# A two-helix minibinder against an ArsR/SmtB family regulator

The binder covers a largely helical surface of a metalloregulator, an ArsR/SmtB family transcription factor from Pseudomonadota. Leucines, alanines and a phenylalanine give this surface a hydrophobic character, with charged and polar side chains among them.

Target sequence: MSEPAPLPTACEAALSAALRPALFKALCDPVRVSIVARLATRQDPVAVSDLVACCGIDFSGVSRHLKLLRQAGVVSATREGRSVRYSLNSDALCQVLRASADALEQCSEQAG

Starting binder, 69 residues: ASEKFIKKLEEQLKILENFFKSFLKELKKIRSSSSSSSSSSKKLLKIAAEIKKLIKKFIKLIEKLKKSS

Backbone model:
């Protein structure tokens, strides 16, 4: 069995896997950040109309941002009749942030 | 570590710093306009703490990689 790749290369691969590009893309927009923060204050799923007031854009714009957040795994959508409600995947988000921090720490300790 | 990789880390750090600033701004608005205690406040603080910790780890690694390059 050959030696693994040199530490900087193996570190780059591990960080690329742990640092979710889709997550960072979803969070690079200030409107989406405001939505995330607002959802974090709510215990129950939230209708799109309730989020419109906080974001300075119309209903369809908020809905589009929520779709992007859902695709990145940041929020979950729940159907209630004809409406869709959203909730923050806060435990999953914290888990990803923590895993990313752990990967960076490991690389820092192994980088010379 | 390649220069491209360090630049990618710096881009991600900038995104996190902007996210943290916006998140803290929203947290301050919510805490000043509603009750000071609740499980909702605890959730926001936990997320903020994880983001802050992650930012610190980004800075540490980037500085180390720039030093060794």
């Amino acid at each position: 069995m050959s030696e693994p790749a040199p530490l900087p290369t193996a570190c780059e691969a591990a960080l690329s896997a742990a640092l979710r590009p889709a997550l960072f893309k979803a969070l690079c927009d200030p409107v989406r950040v405001s939505i995330v923060a607002r959802l974090a204050t709510r215990q129950d799923p939230v209708a799109v109309s309730d989020l419109v007031a906080c974001c300075g854009i119309d209903f369809s714009g908020v809905s589009r941002h929520l779709k992007l957040l859902r695709q990145a795994g940041v929020v979950s959508a729940t159907r209630e009749g004809r409406s869709v409600r959203y909730s923050l995947n806060s435990d999953a988000l914290c888990q990803v942030l923590r895993a990313s921090a752990d990967a960076l720490e490991q690389c820092s300790e192994q980088a010379g | 570590a390649s220069e491209k990789f360090i630049k990618k880390l710096e881009e991600q750090l900038k995104i996190l710093e902007n996210f943290f600033k916006s998140f803290l701004k929203e947290l301050k608005k919510i805490r000043s306009s509603s009750s000071s205690s609740s499980s909702s406040s605890k959730k926001l603080l936990k997320i903020a703490a994880e983001i802050k910790k992650l930012i610190k780890k980004f800075i540490k690694l980037i500085e180390k990689l720039k030093k060794s390059s």

The binder's first helix runs past target Leu15, Phe24, Val33 and Ala37. Its second returns along the target helix bearing Leu97, Ala101 and Leu104. All structures and outcomes here reflect how a prediction model sees the interface, and none was measured in a lab. Each design makes substitutions in the baseline, the best binder so far.

## 1. Serine 2 and glutamate 50

Serine 2 to leucine with glutamate 50 to leucine is strongly disfavored by the calculation. In the baseline, binder Ser2, in the N-terminal loop, makes a backbone hydrogen bond to target Glu12. Binder Glu50, on the second helix, lies against target Cys94, Leu97 and Arg98 and forms a salt bridge with the arginine. The variant cannot be placed reliably on the target, so its contacts cannot tell us which substitution is responsible.

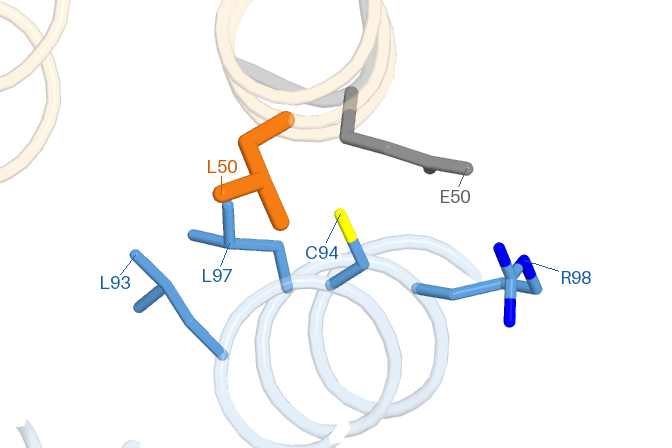
Glutamate 50 to leucine, overlaid on the baseline pose, with the old side chain gray, the new one orange, and target Leu93, Cys94, Leu97 and Arg98 blue. Throughout, dashed lines are the polar contacts of just the one model drawn; the text goes by what most predictions agree on, which may be fewer bonds.

## 2. Leucine 16 and phenylalanine 23

Leucine 16 to serine with phenylalanine 23 to leucine gives a much poorer predicted binder. Both positions are on the first helix, where Leu16 meets target Phe24 and Phe23 meets target Ala37. No dependable binding arrangement emerges for the variant. Stripping hydrophobic bulk from this face is a plausible cause, though the two effects cannot be separated.

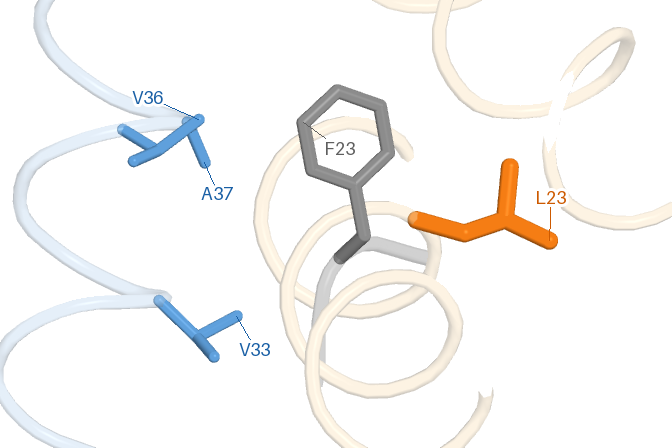
Phenylalanine 23 to leucine, overlaid on the baseline pose beside target Val33, Val36 and Ala37.

## 3. Lysine 53 and leucine 61

With lysine 53 to arginine and leucine 61 to tyrosine, the modelled interaction gets stronger. On the binder's second helix, Lys53 only grazes target Arg98 and Ala101. Arginine settles against Ala101 and forms salt bridges with target Asp102 and Glu105, a pairing that suits its broad guanidinium group.

Two turns along, tyrosine keeps the leucine's contacts with target Cys107 and Ser108, and its ring also reaches target Leu15 and Leu104. Binder Lys60 loses contact with target Ser108. Either substitution could account for the gain, and both enter the baseline.

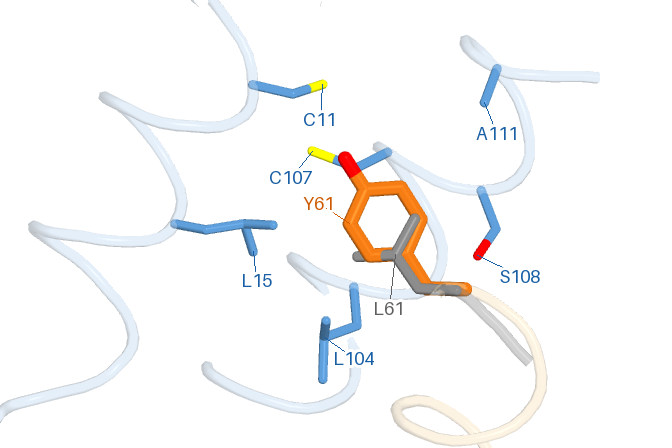
Leucine 61 to tyrosine among target Leu15, Leu104, Cys107 and Ser108.

## 4. Isoleucine 15 and phenylalanine 58

Isoleucine 15 to leucine with phenylalanine 58 to tryptophan leaves predicted binding about the same. On the first helix, residue 15 keeps target Cys28 but trades target Phe24 for Lys25. On the second, tryptophan meets the same target residues as phenylalanine, namely Leu19, Phe24 and Leu104, so the larger ring finds no new partner. Contacts elsewhere are both gained and lost, and neither substitution is kept.

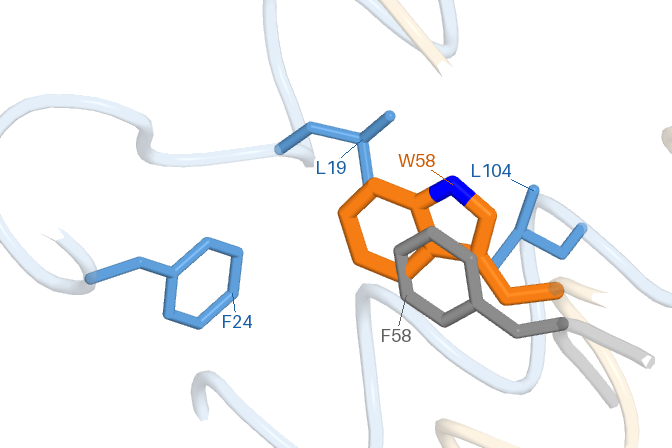
Phenylalanine 58 to tryptophan beside target Leu19, Phe24 and Leu104.

## 5. Isoleucine 15

Isoleucine 15 to tryptophan is favored by the calculation. Where isoleucine touches target Phe24 and Cys28, the indole keeps both and extends over target Pro21 and Lys25. These residues line one face of a helix, and a broad, flat ring probably covers that face better than isoleucine or leucine can.

Nearby, binder Gln12 picks up target Pro21 and binder Asn18 picks up target Cys28, while some contacts farther away lapse, including that of binder Leu44 with target Thr41. Trp15 joins Arg53 and Tyr61 in the baseline.

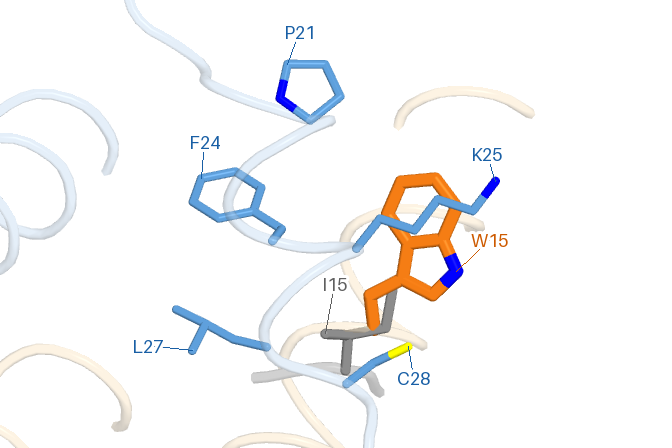
Isoleucine 15 to tryptophan with target Pro21, Phe24, Lys25, Leu27 and Cys28.

## 6. Serine 22

The calculation is indifferent to serine 22 to histidine. This first-helix serine touches target Val33. Histidine retains that contact, adds target Pro30 and hydrogen bonds to the backbone of target Cys28. The additions bring no clear benefit, perhaps because desolvating a polar ring offsets them, and serine stays.

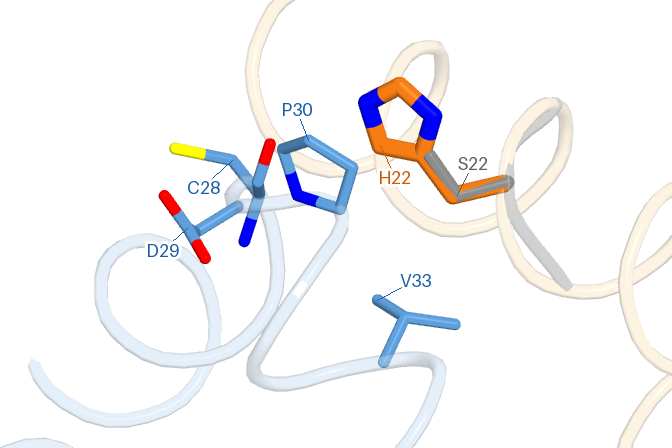
Serine 22 to histidine near target Cys28, Asp29, Pro30 and Val33.

## 7. Phenylalanine 19 and lysine 57

The modelled interaction gets much weaker with phenylalanine 19 to tryptophan and lysine 57 to alanine. Binder Phe19, midway along the first helix, rests on target Leu27 and Val33. Tryptophan exchanges Val33 for target Phe24 and hydrogen bonds to the Leu27 backbone. On the second helix, alanine keeps target Ala101 and Leu104 but gives up the lysine's salt bridge to target Glu105.

Binder Gln12 and Trp15 also leave target Pro21, and binder Asn18 leaves target Cys28, hinting at a disturbed first helix. The pair is dropped.

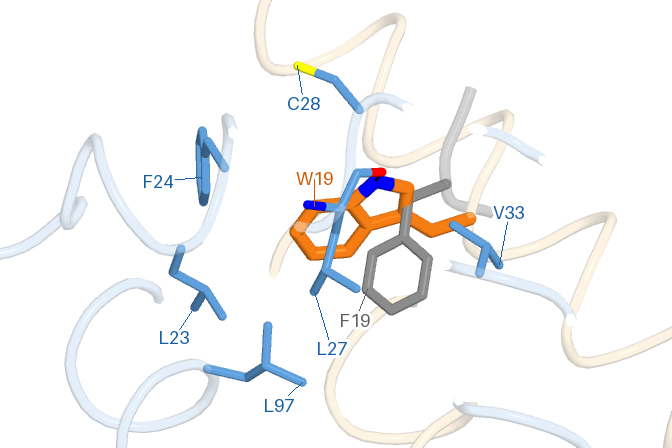
Phenylalanine 19 to tryptophan amid target Phe24, Leu27, Cys28 and Val33.

## 8. Phenylalanine 19 and glutamate 50

Phenylalanine 19 to tryptophan, now with glutamate 50 to leucine, makes a far poorer predicted binder. The indole keeps target Leu27 and Val33 and adds target Phe24, Leu93 and Leu97. Binder Leu50 lies against target Cys94 and Leu97, without the glutamate's salt bridge to target Arg98.

Meanwhile binder Phe5 loses target Leu15, and binder Gln12 loses target Pro21 and Phe24. Richer local packing seems to come at the expense of the start of the first helix. The baseline stands.

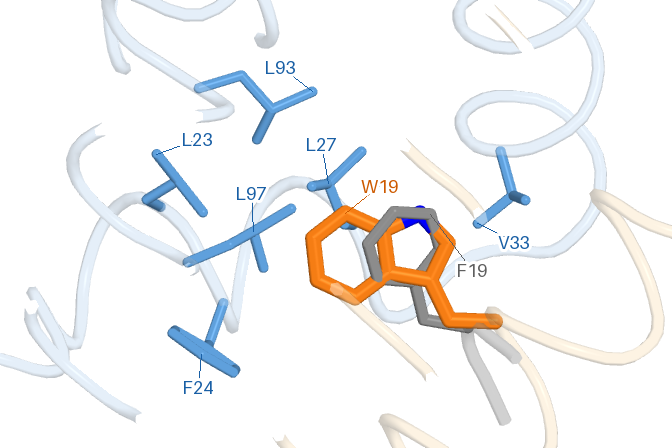
Phenylalanine 19 to tryptophan with target Phe24, Leu27, Val33, Leu93 and Leu97.

## 9. Phenylalanine 19

On its own, phenylalanine 19 to tryptophan is heavily disfavored by the calculation. It retains target Leu27 and Val33, reaches target Leu97 and hydrogen bonds to the Leu27 backbone. However, binder Gln12 and Trp15 again lose target Pro21, and binder Asn18 loses target Cys28.

This substitution is therefore enough to cause a large loss. Every design carrying it separates binder Gln12 from target Pro21, which suggests that the indole is too bulky to fit without unseating its neighbors. The binder keeps Phe19.

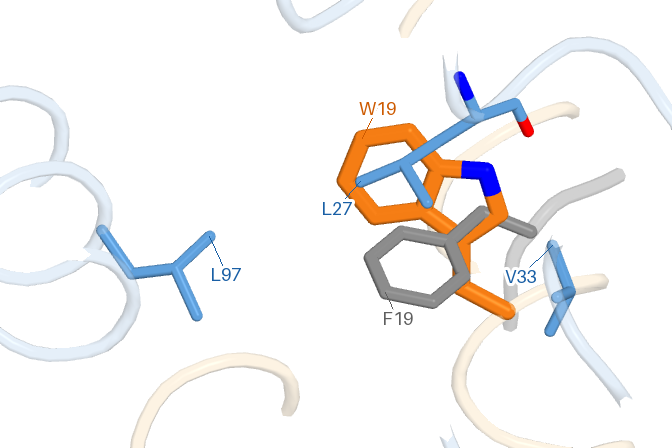
Phenylalanine 19 to tryptophan beside target Leu27, Val33 and Leu97.

## 10. Serine 2 and leucine 45

Serine 2 to leucine with leucine 45 to glutamine makes the modelled interaction far weaker. Neither position has a persistent target contact in the current baseline, and the variant's placement is uncertain, so contacts do not explain the result. Glutamine on the second helix might disturb the binder's own packing. Leucine at position 2 is also suspect, since it appears in design 1, but neither is isolated and neither is kept.

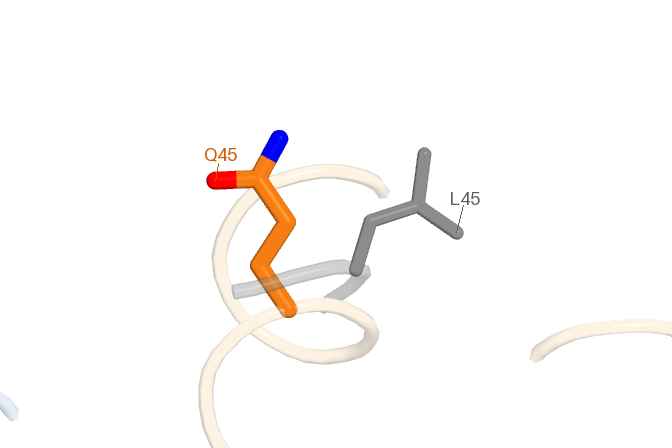
Leucine 45 to glutamine, overlaid on the baseline pose, with no target residue near enough to draw.

## 11. Glutamate 50

Glutamate 50 to leucine alone yields a comparable predicted binder. Leucine cannot form the salt bridge to target Arg98, but it still lies against that residue and target Leu97, and it adds target Cys94. Binder Ile47 loses target Leu93. Hydrophobic contact apparently compensates for the charge pair, which points to the partner substitutions in designs 1 and 8, although design 1 has an earlier baseline. Glutamate is retained.

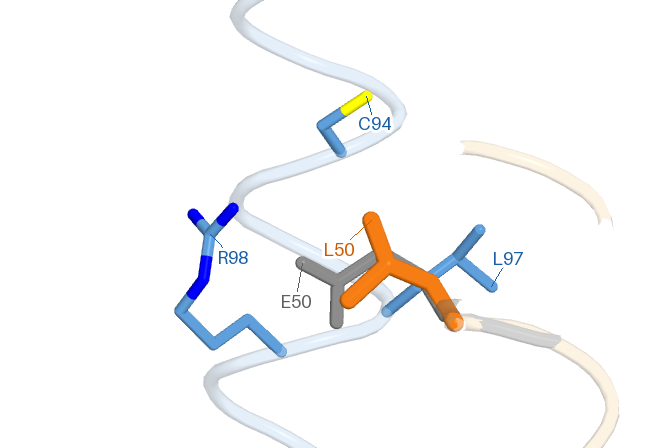
Glutamate 50 to leucine against target Cys94, Leu97 and Arg98.

## 12. Phenylalanine 5

Predicted binding hardly moves with phenylalanine 5 to methionine. Near the start of the first helix, the ring touches target Glu12 and Leu15, whereas methionine touches only Glu12. The contact with Leu15 from this position seems dispensable, and the baseline is unchanged.

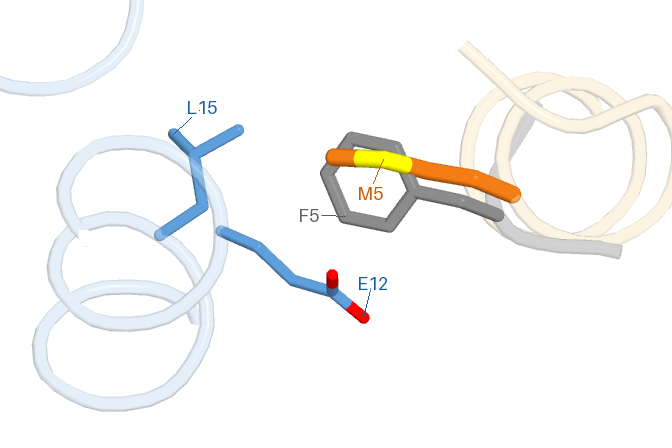
Phenylalanine 5 to methionine near target Glu12 and Leu15.

## 13. Lysine 7

Lysine 7 to alanine is neither favored nor disfavored by the calculation. This first-helix position makes no lasting contact with the target in either form, and both residues suit a helix, so there is probably little to gain or lose. Lysine stays.

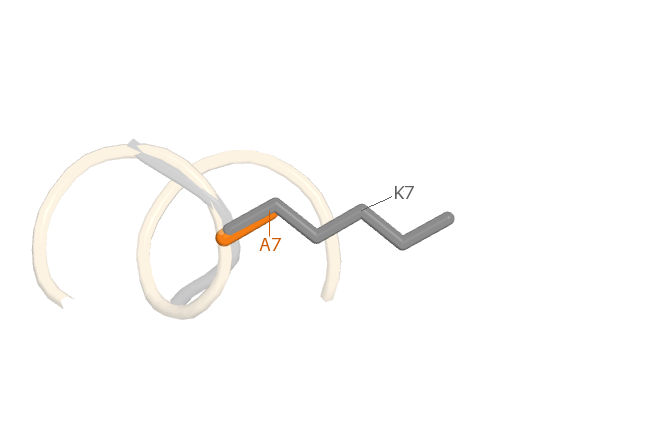
Lysine 7 to alanine, with no target residue close enough to show.

## 14. Lysine 42 and glutamate 50

Combining lysine 42 to arginine with glutamate 50 to leucine leaves the modelled interaction much as it is. Residue 42, early in the second helix, has no regular target partner with either side chain. Leucine repeats its exchange of the target Arg98 salt bridge for contact with target Cys94. Binder Glu26 gains a salt bridge to target Arg38, without evident net benefit. Neither substitution is carried forward.

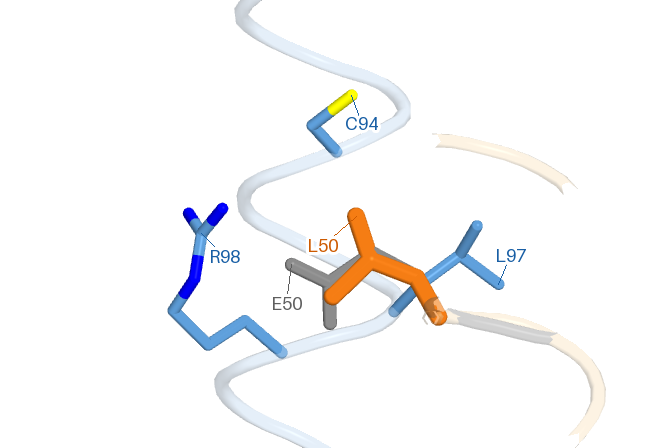
Glutamate 50 to leucine beside target Cys94, Leu97 and Arg98.

## 15. Lysine 57

Lysine 57 to alanine, taken alone, is roughly neutral in the calculation. Alanine preserves contact with target Ala101 and Leu104 while losing the salt bridge to target Glu105. That bridge may be expendable because binder Arg53 also pairs with this glutamate. The result fits tryptophan being the main liability in design 7. The baseline keeps its lysine.

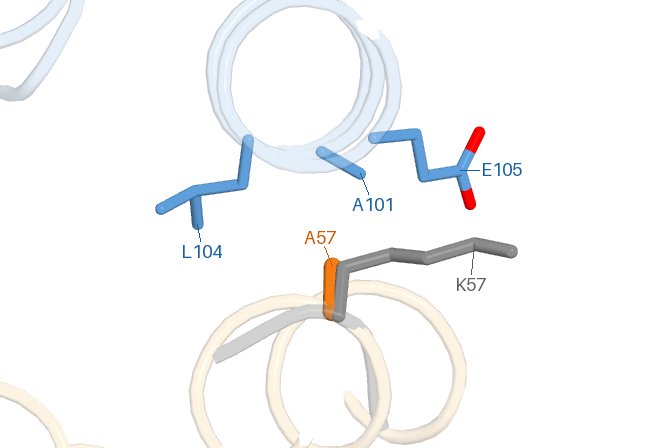
Lysine 57 to alanine with target Ala101, Leu104 and Glu105.

## 16. Asparagine 18 and serine 22

Asparagine 18 to serine with serine 22 to histidine produces a similar predicted binder. Binder Ser18 keeps the asparagine's contact with target Cys28 and adds a hydrogen bond to its backbone. One turn along, histidine again adds target Pro30 to Val33, while binder Glu26 loses Val33. As in design 6, an extra hydrogen bond here brings no apparent advantage, and the baseline holds.

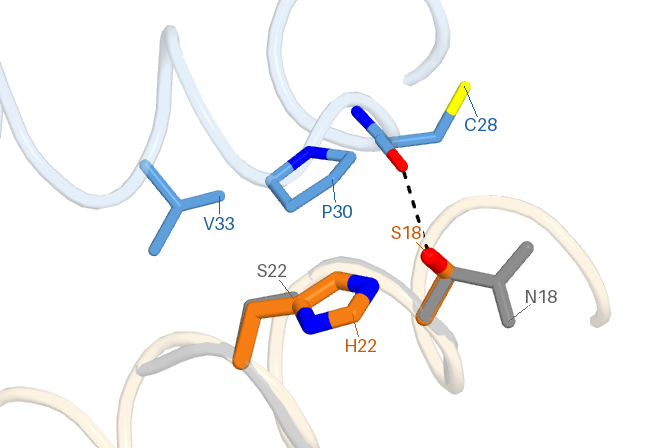
Serine 22 to histidine and asparagine 18 to serine near target Cys28, Pro30 and Val33.

## 17. Phenylalanine 58

With phenylalanine 58 to tyrosine, the modelled interaction is essentially unchanged. Either ring sits against target Leu19, Phe24 and Leu104, and the hydroxyl gains no hydrogen bond to the target. Binder Gln12 loses target Phe24. Together with design 4, this suggests a patch that accepts different aromatic rings about equally. Phenylalanine remains.

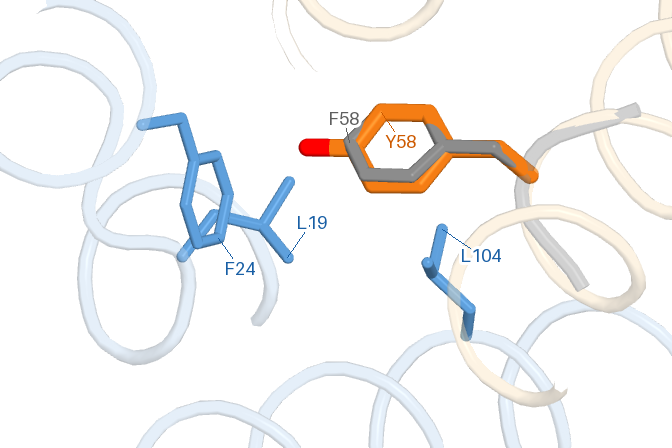
Phenylalanine 58 to tyrosine among target Leu19, Phe24 and Leu104.

## 18. Phenylalanine 23 and glutamate 50

Phenylalanine 23 to histidine with glutamate 50 to leucine comes out about level in the calculation. Binder Phe23 covers target Val33 and Ala37, whereas the smaller, more polar histidine only brushes Val33. Binder Leu50 meets target Cys94, Leu97 and Arg98 as before. Since that leucine is neutral alone, close packing at position 23 seems not to be essential, which casts suspicion on the loss of binder Leu16 in design 2. The pair is not adopted.

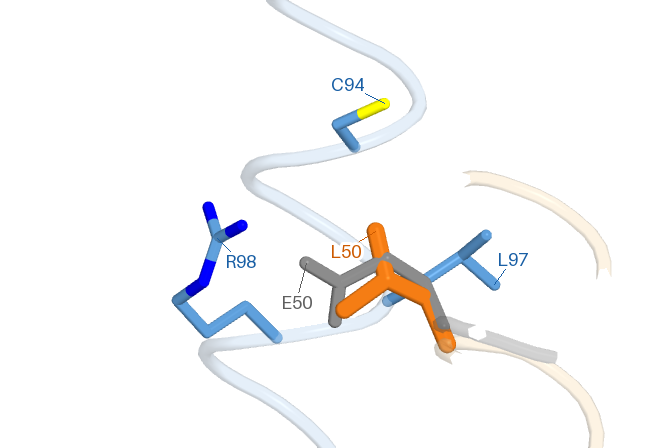
Glutamate 50 to leucine with target Cys94, Leu97 and Arg98.

## 19. Isoleucine 51 and lysine 64

Isoleucine 51 to glutamate with lysine 64 to threonine gives a much poorer predicted binder. On the second helix, Ile51 makes only glancing contact with target Leu97, while glutamate lies against target Ser100 and Ala101, neither of which can balance its charge. Threonine loses the lysine's contacts with target Ser108 and Ala111, including a hydrogen bond to the Ser108 backbone.

The whole binder shifts, gaining some contacts while its Gln12, Asn18 and Phe23 leave target Phe24, Cys28 and Val33, respectively. A partly buried charge, a lost end contact or both could be responsible. Neither substitution is kept.

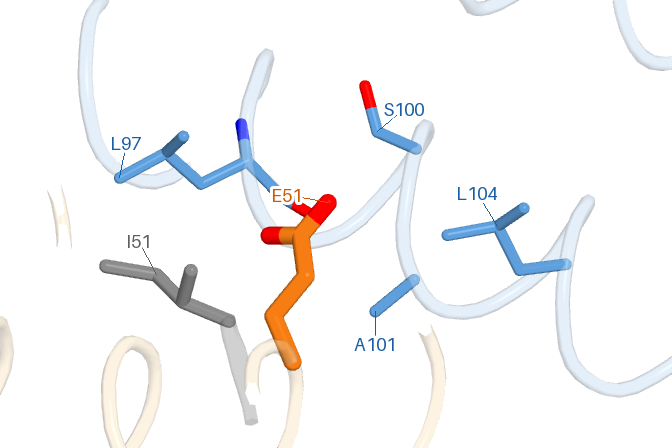
Isoleucine 51 to glutamate, with the old binder overlaid on the new pose, near target Leu97, Ser100, Ala101 and Leu104.

## What the target wants from a binder

The best overall is design 5, a far better predicted binder than the start, with a confidently modelled interface. It carries isoleucine 15 to tryptophan, lysine 53 to arginine and leucine 61 to tyrosine.

Final sequence: ASEKFIKKLEEQLKWLENFFKSFLKELKKIRSSSSSSSSSSKKLLKIAAEIKRLIKKFIKYIEKLKKSS

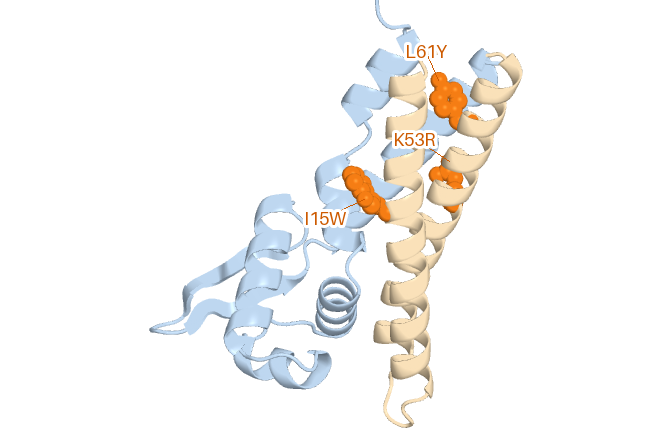
The final complex, with the target pale blue, the binder pale orange and side chains that differ from the start as orange spheres.

On the binder's first helix, the predictions favor aromatic rings sized to their sites: tryptophan at 15 across target Pro21, Phe24, Lys25 and Cys28, but phenylalanine at 19 against target Leu27 and Val33. Binder Leu16, Leu54 and Phe58 complete the hydrophobic cover around target Phe24, and position 58 tolerates other aromatics. On the second helix, the predictions favor arginine at 53, facing target Asp102 and Glu105, in combination with tyrosine at 61, reaching target Leu15 and Leu104.

The salt bridges from binder positions 50 and 57 can each be given up at little computed cost, and extra hydrogen bonds from 18 or 22 offer no clear gain. The clearest thing to avoid is tryptophan at 19, whose added contacts come with losses along the helix. The predictions also argue against polar replacements for binder Leu16, Leu45 and Ile51, leucine at 2 and threonine at 64, though that evidence comes only from paired substitutions.